Mutations in a nanobody designed against YbeY

The target was the rRNA maturation RNase YbeY from Buchnera aphidicola: MNLQLDLQIHTKILNNYIPIKKFFVKWISYIFRKKKNIFITIQIVKKSKIKKLNFLYRKIYKPTNILSFSYKNIIHYNYNYIGDLVICHEIVNREACKKKISLESYWASISIHGALHLLGYRHDNNSEFKKMRDIENKSLSKLGYIDFYL

The starting nanobody had this sequence: QVQLVESGGGSVQAGGSLRLSCAASGQTSNIIIMGWFRQAPGKEREGVAALRPSFGVTYYADSVKGRFTVSLDNAKNTVYLQMNSLKPEDTALYYCAALARPSFGSSNYEPKYYWGQGTQVTVSA

Folding the sequences together gives this model.
């Protein structure tokens, strides 16, 4: 499996945790471990920008922790550009604090959730929700986040 | 909107060199990937070389490795293709290409390819 991951930080908010690229590579590579030649972009954005994107593309008038944008049939130089994950670090960090979960574990769970959406998983009904949740929990456990369940 | 203007094509004998240029204008901050494709008569268009402005070189076709070099001048938003040790098999129409995200206000977040008009490279035996 070949993964090209482009981490783009579009915020100047200092003193707020953002995982380094190797953590995103670890988490995303696990989810896409059975795929070949994958290109993914991760954008770290401030709250105002993700709120605009959430409204523009989801018609929801509030900020969110992550948005997933799946692309189909963008083949670029023998890589499949499957999509973008857009993450608001301020919201993710605040949620981790409120849930009393370590930053690394919570960022892993958010990133895995987004990656599963790029892979085509949904949670539109109870069966899909349980299936996706089971995969998320198994993935977190395999990656060493054993004290965290969804 | 991204516009691409190519230059530097022409005719050369085998073993020669050419340098292609591609100046990007418009909303260049939205560009994710820039590079070169080529299409020879009777063949499908193929990727030649690519880079990401934020990272550097990400691709060379096997047939051009060691002979071609792609580079970027960020200040001029210009990508170059240095082609050395040219072979008749390199004869093709060369296209500059950029993959760019749409600006705000688009109904679709999906990136789109923008293409130059192409510049002919002809390598004679």
């Amino acid at each position: 499996m070949n993964l090209q991951l482009d981490l783009q930080i579009h915020t100047k908010i200092l003193n707020n945790y953002i995982p380094i690229k190797k953590f995103f590579v670890k988490w995303i590579s696990y989810i896409f471990r059975k795929k070949k030649n994958i290109f993914i972009t991760i954008q770290i954005v401030k709250k105002s920008k993700i709120k605009k994107l959430n409204f523009l593309y989801r018609k929801i008038y509030k900020p969110t922790n992550i948005l997933s944008f799946s692309y189909k049939n963008i083949i670029h130089y023998n890589y499949n550009y499957i999509g973008d994950l857009v993450i608001c670090h301020e919201i993710v960090n605040r949620e981790a604090c409120k849930k009393k979960i370590s930053l690394e574990s919570y960022w892993a769970s958010i990133s895995i959730h987004g990656a599963l959406h790029l892979l085509g998983y949904r949670h539109d009904n109870n069966s899909e929700f349980k299936k996706m949740r089971d995969i998320e929990n198994k993935s977190l456990s395999k990656l060493g986040y054993i004290d965290f369940y969804l | 909107q991204v516009q691409l203007v190519e230059s530097g094509g022409g005719s050369v004998q085998a073993g020669g060199s050419l340098r292609l240029s591609c100046a990007a204008s418009g909303q260049t901050s939205n560009i994710i990937i820039m590079g070169w494709f080529r299409q020879a008569p009777g063949k499908e268009r193929e990727g030649v070389a690519a880079l990401r402005p934020s990272f550097g070189v990400t691709y060379y076709a096997d047939s051009v490795k060691g002979r071609f070099t792609v580079s970027l001048d960020n200040a001029k938003n210009t990508v170059y293709l240095q082609m050395n040790s040219l072979k008749p098999e390199d004869t093709a129409l060369y296209y500059c290409a950029a993959l760019a995200r749409p600006s705000f206000g688009s109904s679709n977040y999906e990136p789109k390819y923008y293409w130059g008009q192409g510049t002919q490279v002809t390598v004679s035996a």

The site spanned the target's strands around Asp6, Phe39, Gln43 and Asp84, a helix bearing Leu53 and Tyr57, and an aromatic-rich stretch from Phe69 to Tyr81. Numbering is sequential along each chain, with no antibody scheme, and every mutation was in the binder. All structures and binding effects here were computed, not measured.

The first variant had methionine in place of Leu99, a CDR3 residue that packed against the target's Ile74 and Tyr81. It scored below the starting design. No reliable pose emerged, perhaps because a flexible chain filled this hydrophobic spot less well than branched leucine.

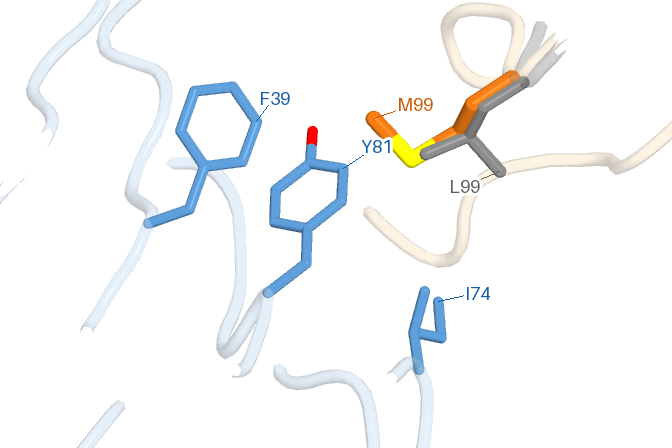
Methionine in place of Leu99, overlaid on the earlier pose near the target's Phe39, Ile74 and Tyr81, with the old side chain gray, the new one orange and target residues blue. Each close-up shows one of several predicted models, with close polar atoms joined by dashes; the description keeps to bonds found in a majority of the models.

Next came aspartate in place of Tyr109, in CDR3. The tyrosine hydrogen-bonded to the target's Gln43 and lay against Leu53, Tyr57, Phe69 and Asp84. The variant underperformed badly in silico and could not be placed with confidence. It probably suffered both from losing the ring and from bringing a negative charge near the target's Asp84.

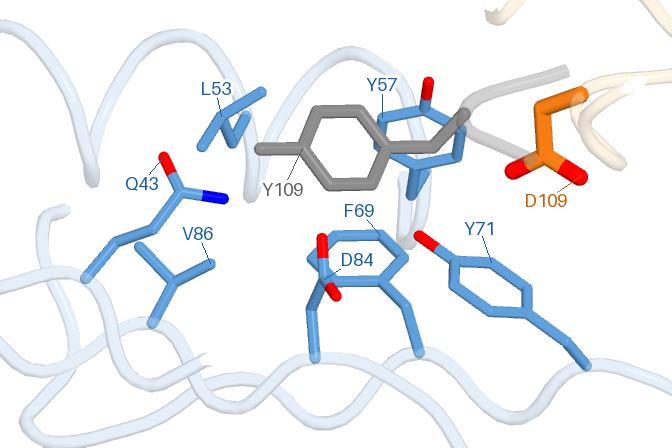
Aspartate in place of Tyr109, with the target's Gln43, Tyr57, Phe69 and Asp84.

Another variant combined asparagine in place of Leu99, aspartate in place of Phe104 and serine in place of Tyr109. Phe104, also in CDR3, had rested on the target's Leu56, and the other two made the contacts described above. The set was predicted to weaken binding greatly, and the pose was uncertain. Stripping so much nonpolar surface from the loop was a likely cause, though the individual effects could not be separated.

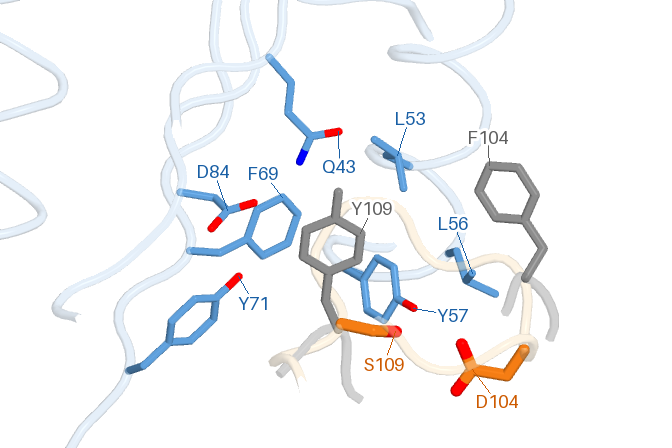
Serine in place of Tyr109 and aspartate in place of Phe104, overlaid on the earlier pose near the target's Leu56, Tyr57 and Phe69.

Alanine in place of Tyr113 removed a CDR3 side chain that hydrogen-bonded to the target's His76. This was predicted to be harmful. No dependable pose was found, but a methyl group could supply neither that bond nor a ring's surface.

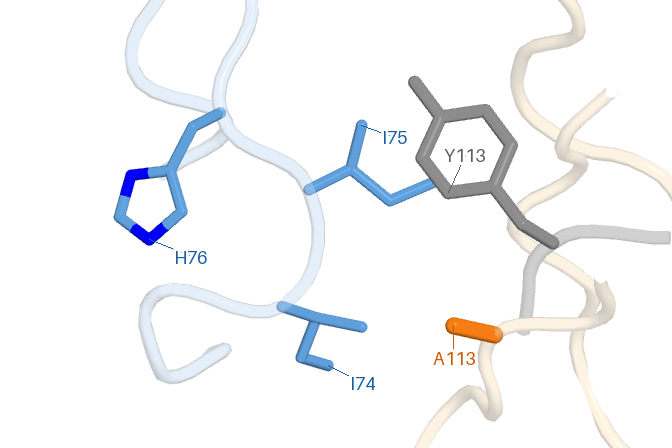
Alanine in place of Tyr113, near the target's Ile74, Ile75 and His76.

Arginine in place of Tyr113 offered the target's His76 a long, charged neighbor. It too scored below the starting design, without a settled pose. Since arginine can donate hydrogen bonds, the two results suggested that tyrosine's shape mattered here.

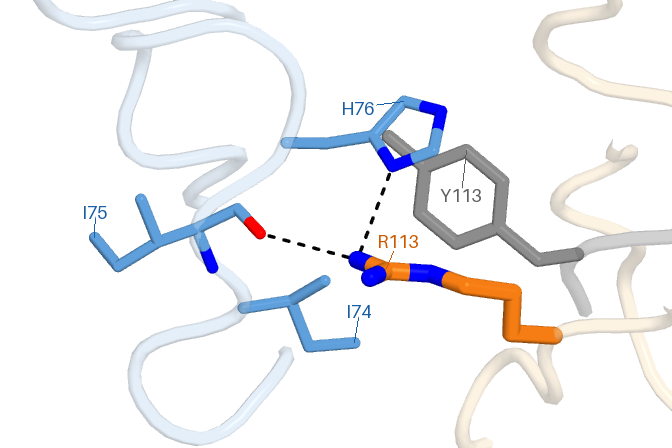
Arginine in place of Tyr113, near the target's Ile74, Ile75 and His76.

In CDR2, one variant carried methionine in place of Arg52, arginine in place of Ser54 and leucine in place of Phe55. Arg52 had formed a salt bridge with the target's Asp6 and packed on Phe39, Ser54 had hydrogen-bonded to Asp6, and Phe55 had no stable contact. The variant outperformed the start in silico and became the best design so far. Arg54 took over the salt bridge, touched the target's Gln8 and hydrogen-bonded to its Leu7 backbone. Met52 still covered the target's Phe39, while Leu55 met Leu5 and Asp6. The loop seemed to fit this strand more fully, although no single mutation could be credited.

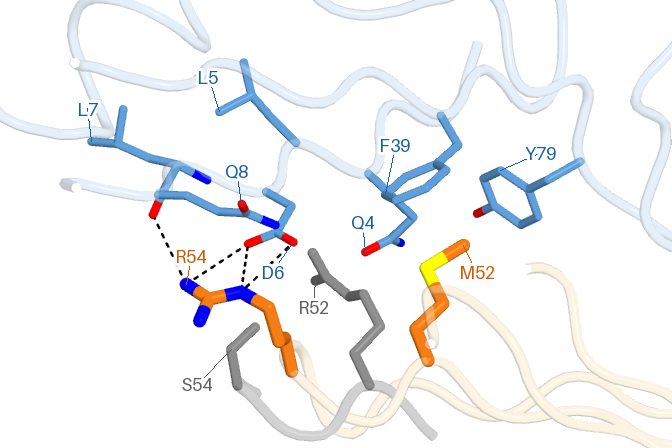
Methionine in place of Arg52 and arginine in place of Ser54, with the target's Asp6, Leu7, Gln8 and Phe39.

On that new background, leucine in place of Arg54 changed the residue that engaged the target's Asp6, Leu7 and Gln8. The variant scored far below its parent and had no trustworthy pose. With Arg52 already gone, this probably left the target's Asp6 facing nonpolar side chains with no compensating charge.

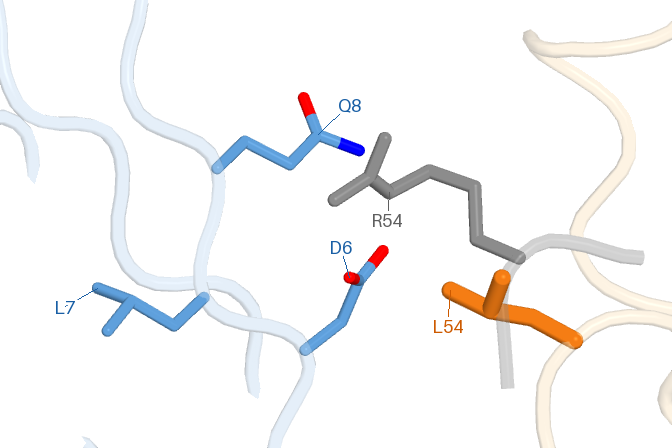
Leucine in place of Arg54, beside the target's Asp6, Leu7 and Gln8.

The next variant had valine in place of Tyr59 in CDR2, with leucine in place of both Ser107 and Asn108 in CDR3. Tyr59 had leaned on the target's Tyr79, and the other two only grazed its Tyr57. The combination was predicted to be harmless but no improvement, and was not kept. Val59 touched the target's Tyr77 and Tyr79, the Leu107 backbone hydrogen-bonded to its Tyr57, and Leu108 remained peripheral. The leucines apparently found little to pack against.

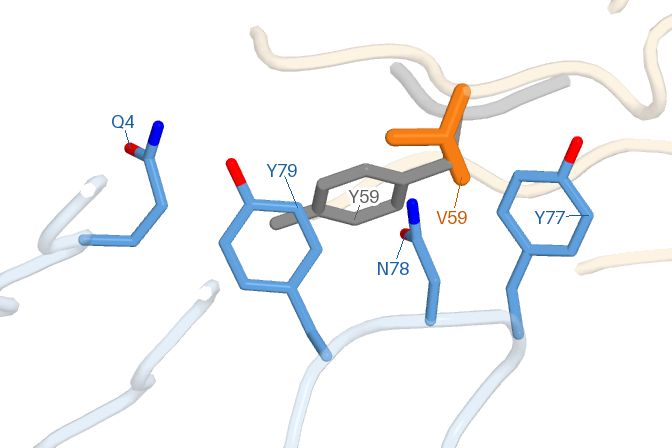
Valine in place of Tyr59, near the target's Tyr77, Asn78 and Tyr79.

Leucine in place of Phe104 altered a residue that now lay against Lys49 and Lys52 on the target's helix. It was predicted to strengthen binding, and this variant became the best design so far. Leu104 kept only the contact with the target's Lys52, and the binder's Tyr109 lost a backbone hydrogen bond to the target's Tyr57. The contacts did not explain the gain; a smaller hydrophobic group may simply have sat more easily against the helix.

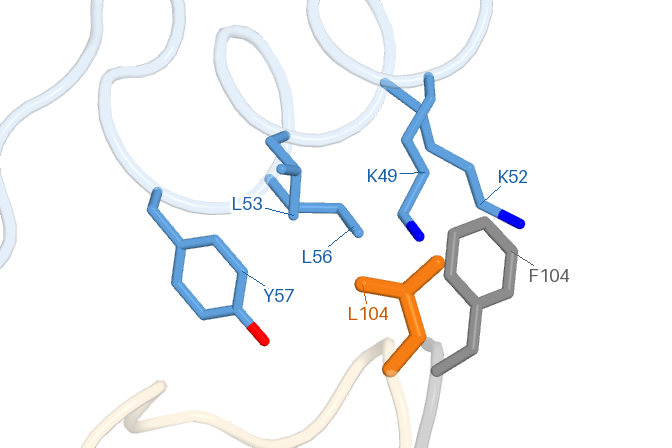
Leucine in place of Phe104, with the target's Lys49, Lys52, Leu53 and Leu56.

Glutamine in place of Arg54, tryptophan in place of Leu104 and serine in place of Tyr109 were then tried together. The old residues had contacted the target's Asp6, its Lys52, and its Gln43, Tyr57, Phe69 and Asp84, respectively. The variant underperformed by a wide margin in silico, with no clear pose. Losing the salt bridge and the tyrosine ring could have accounted for that, so little was learned about tryptophan.

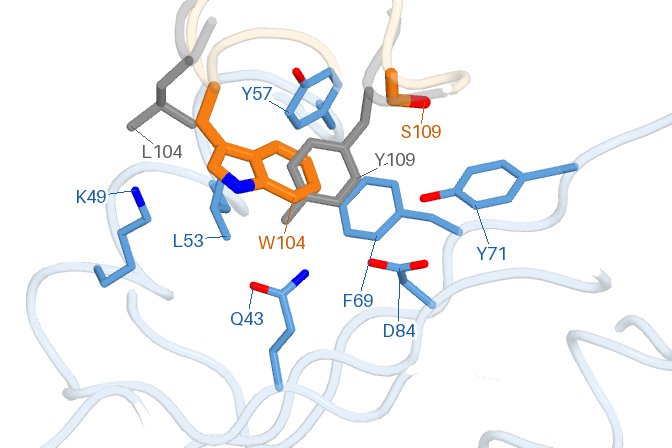
Tryptophan in place of Leu104 and serine in place of Tyr109, near the target's Lys49, Leu53, Tyr57 and Phe69.

A further variant had leucine in place of Arg54, glutamate in place of Ser106 and glutamine in place of Tyr109. Arg54 and Tyr109 held those same contacts, whereas Ser106 in CDR3 only brushed the target's Tyr57. It was predicted to be very harmful, and its placement was unresolved. Leucine at 54 had been costly alone, which masked any effect of the other two.

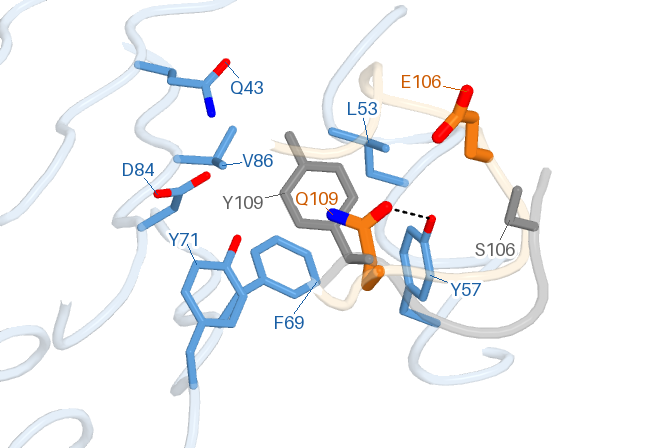
Glutamine in place of Tyr109 and glutamate in place of Ser106, near the target's Gln43, Tyr57, Phe69 and Asp84.

Isoleucine in place of Val57 enlarged a CDR2 residue that touched the target's Gln4. The variant scored level with the best design so far and was set aside. Ile57 kept that contact, and the binder's Tyr59 gained a hydrogen bond to the same glutamine. The extra carbon seemed to add little.

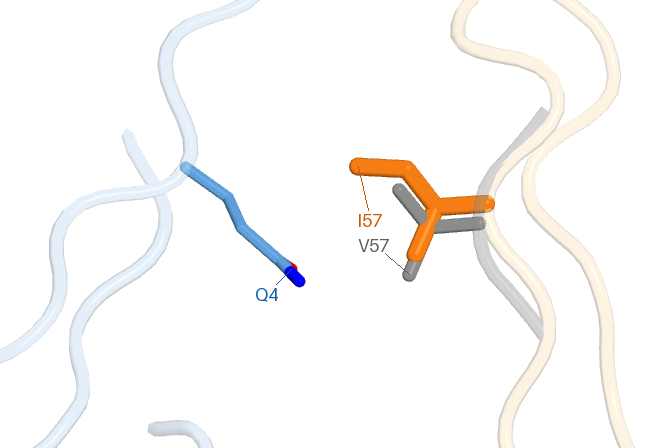
Isoleucine in place of Val57, beside the target's Gln4.

Phenylalanine in place of Tyr59 removed the hydroxyl from a ring that now packed against the target's His76, Tyr77 and Tyr79. This was predicted to be neutral, and tyrosine stayed. Phe59 kept the same neighbors, suggesting that the hydroxyl was dispensable. Given the earlier valine variant, even the ring may have been optional.

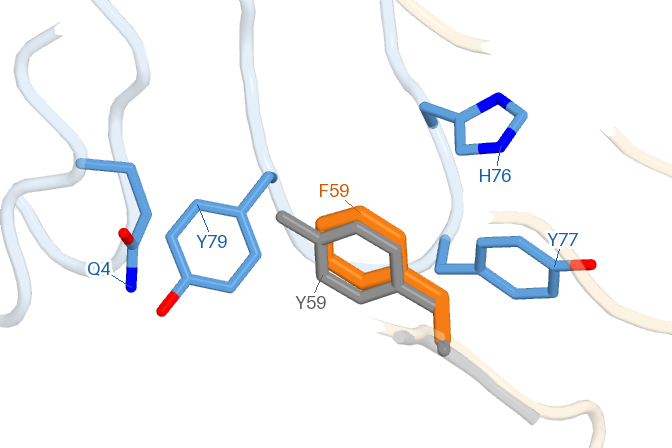
Phenylalanine in place of Tyr59, with the target's His76, Tyr77 and Tyr79.

Lysine in place of Arg54, phenylalanine in place of Leu99 and aspartate in place of Tyr109 altered the residues facing the target's Asp6, its Ile74 and Tyr81, and the patch around its Phe69. The variant scored far below the best design so far and yielded no reliable pose. Aspartate at 109 had already been very damaging alone, so whether lysine could stand in for arginine, or phenylalanine for leucine, remained open.

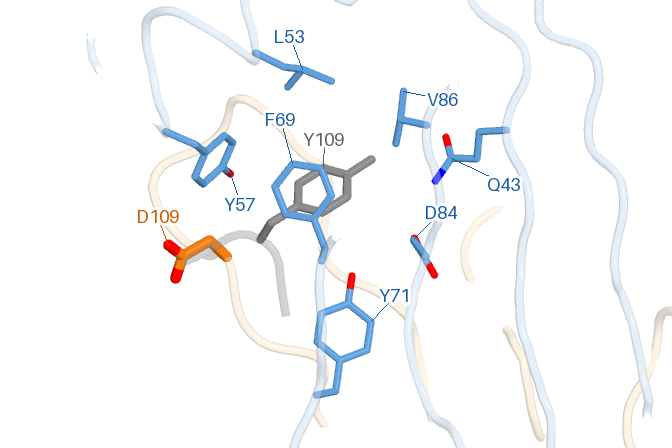
Aspartate in place of Tyr109, with the target's Gln43, Tyr57, Phe69 and Asp84.

Proline in place of Asn108 changed a CDR3 residue that scarcely reached the target's Tyr57. It was predicted to strengthen binding greatly, giving a new best design so far. Pro108 made no lasting contact itself. Elsewhere, the binder's Ile33 shifted from the target's His76 to Tyr77 and Tyr81, and the binder's Phe37 met His76, while a few other contacts in that region were lost. Proline restricts the backbone and may have held CDR3 in a suitable shape next to Tyr109, a benefit that leucine here would not have offered.

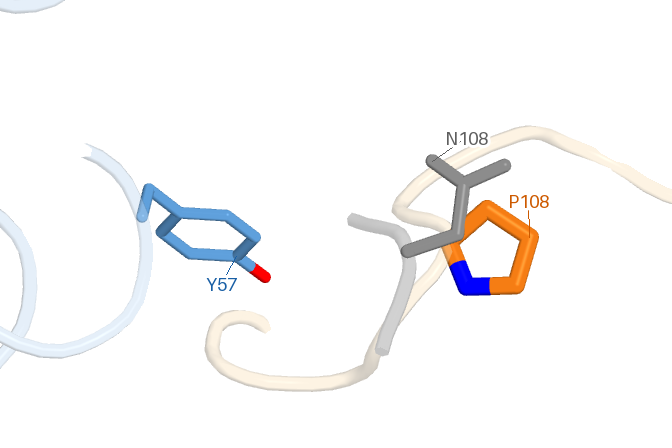
Proline in place of Asn108, near the target's Tyr57.

Glutamine in place of Glu110 neutralized a CDR3 residue that hydrogen-bonded to the backbone of the target's Lys72 and packed on Ile74. The variant performed about as well in silico as its parent and was not adopted. Gln110 kept the hydrogen bond and lay against the target's Tyr71 and Lys72, while some of the binder's contacts with Ile75 and His76 disappeared. The negative charge appeared unnecessary.

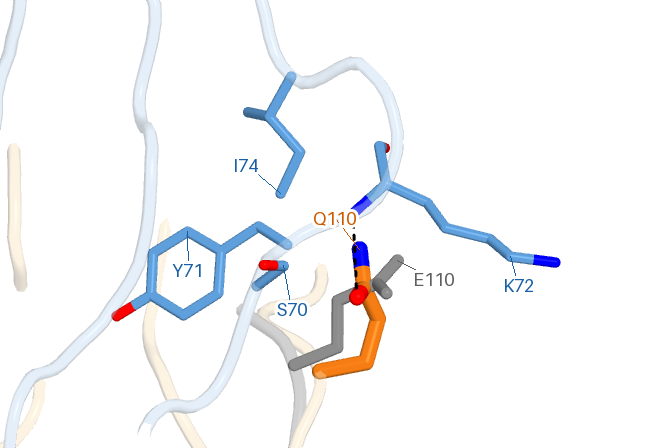
Glutamine in place of Glu110, with the target's Tyr71, Lys72 and Ile74.

The best design overall carried Met52, Arg54, Leu55, Leu104 and Pro108. It scored far above the start, with a confidently predicted interface, and its sequence was: QVQLVESGGGSVQAGGSLRLSCAASGQTSNIIIMGWFRQAPGKEREGVAALMPRLGVTYYADSVKGRFTVSLDNAKNTVYLQMNSLKPEDTALYYCAALARPSLGSSPYEPKYYWGQGTQVTVSA

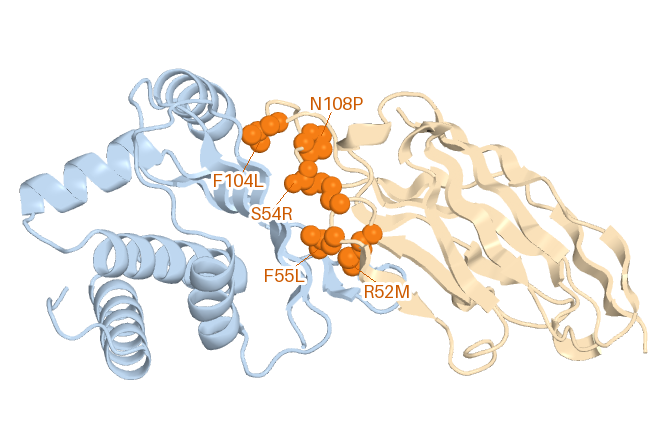
The final complex, with the target pale blue, the binder pale orange and the side chains that differ from the start as orange spheres.

The predictions favored a binder with arginine at 54 to pair with the target's Asp6, flanked by nonpolar Met52 and Leu55 over the target's Gln4 and Phe39. In CDR3 they favored tyrosine at 109, packed against the target's Tyr57 and Phe69 and hydrogen-bonded to Gln43 and Asp84, along with leucine at 99 and tyrosine at 113 against the target's Ile74 and His76. Leucine was preferred to phenylalanine at 104, beside the helix, and proline gave a large gain at 108, probably through loop shape. The target's Tyr77 was held by the binder's backbone hydrogen bonds and by Ile33 and Phe37, though mutations did not test these. Binder positions 57, 59 and 110 tolerated conservative changes. The predictions argued against leucine at 54, aspartate at 109, methionine at 99, and alanine or arginine at 113.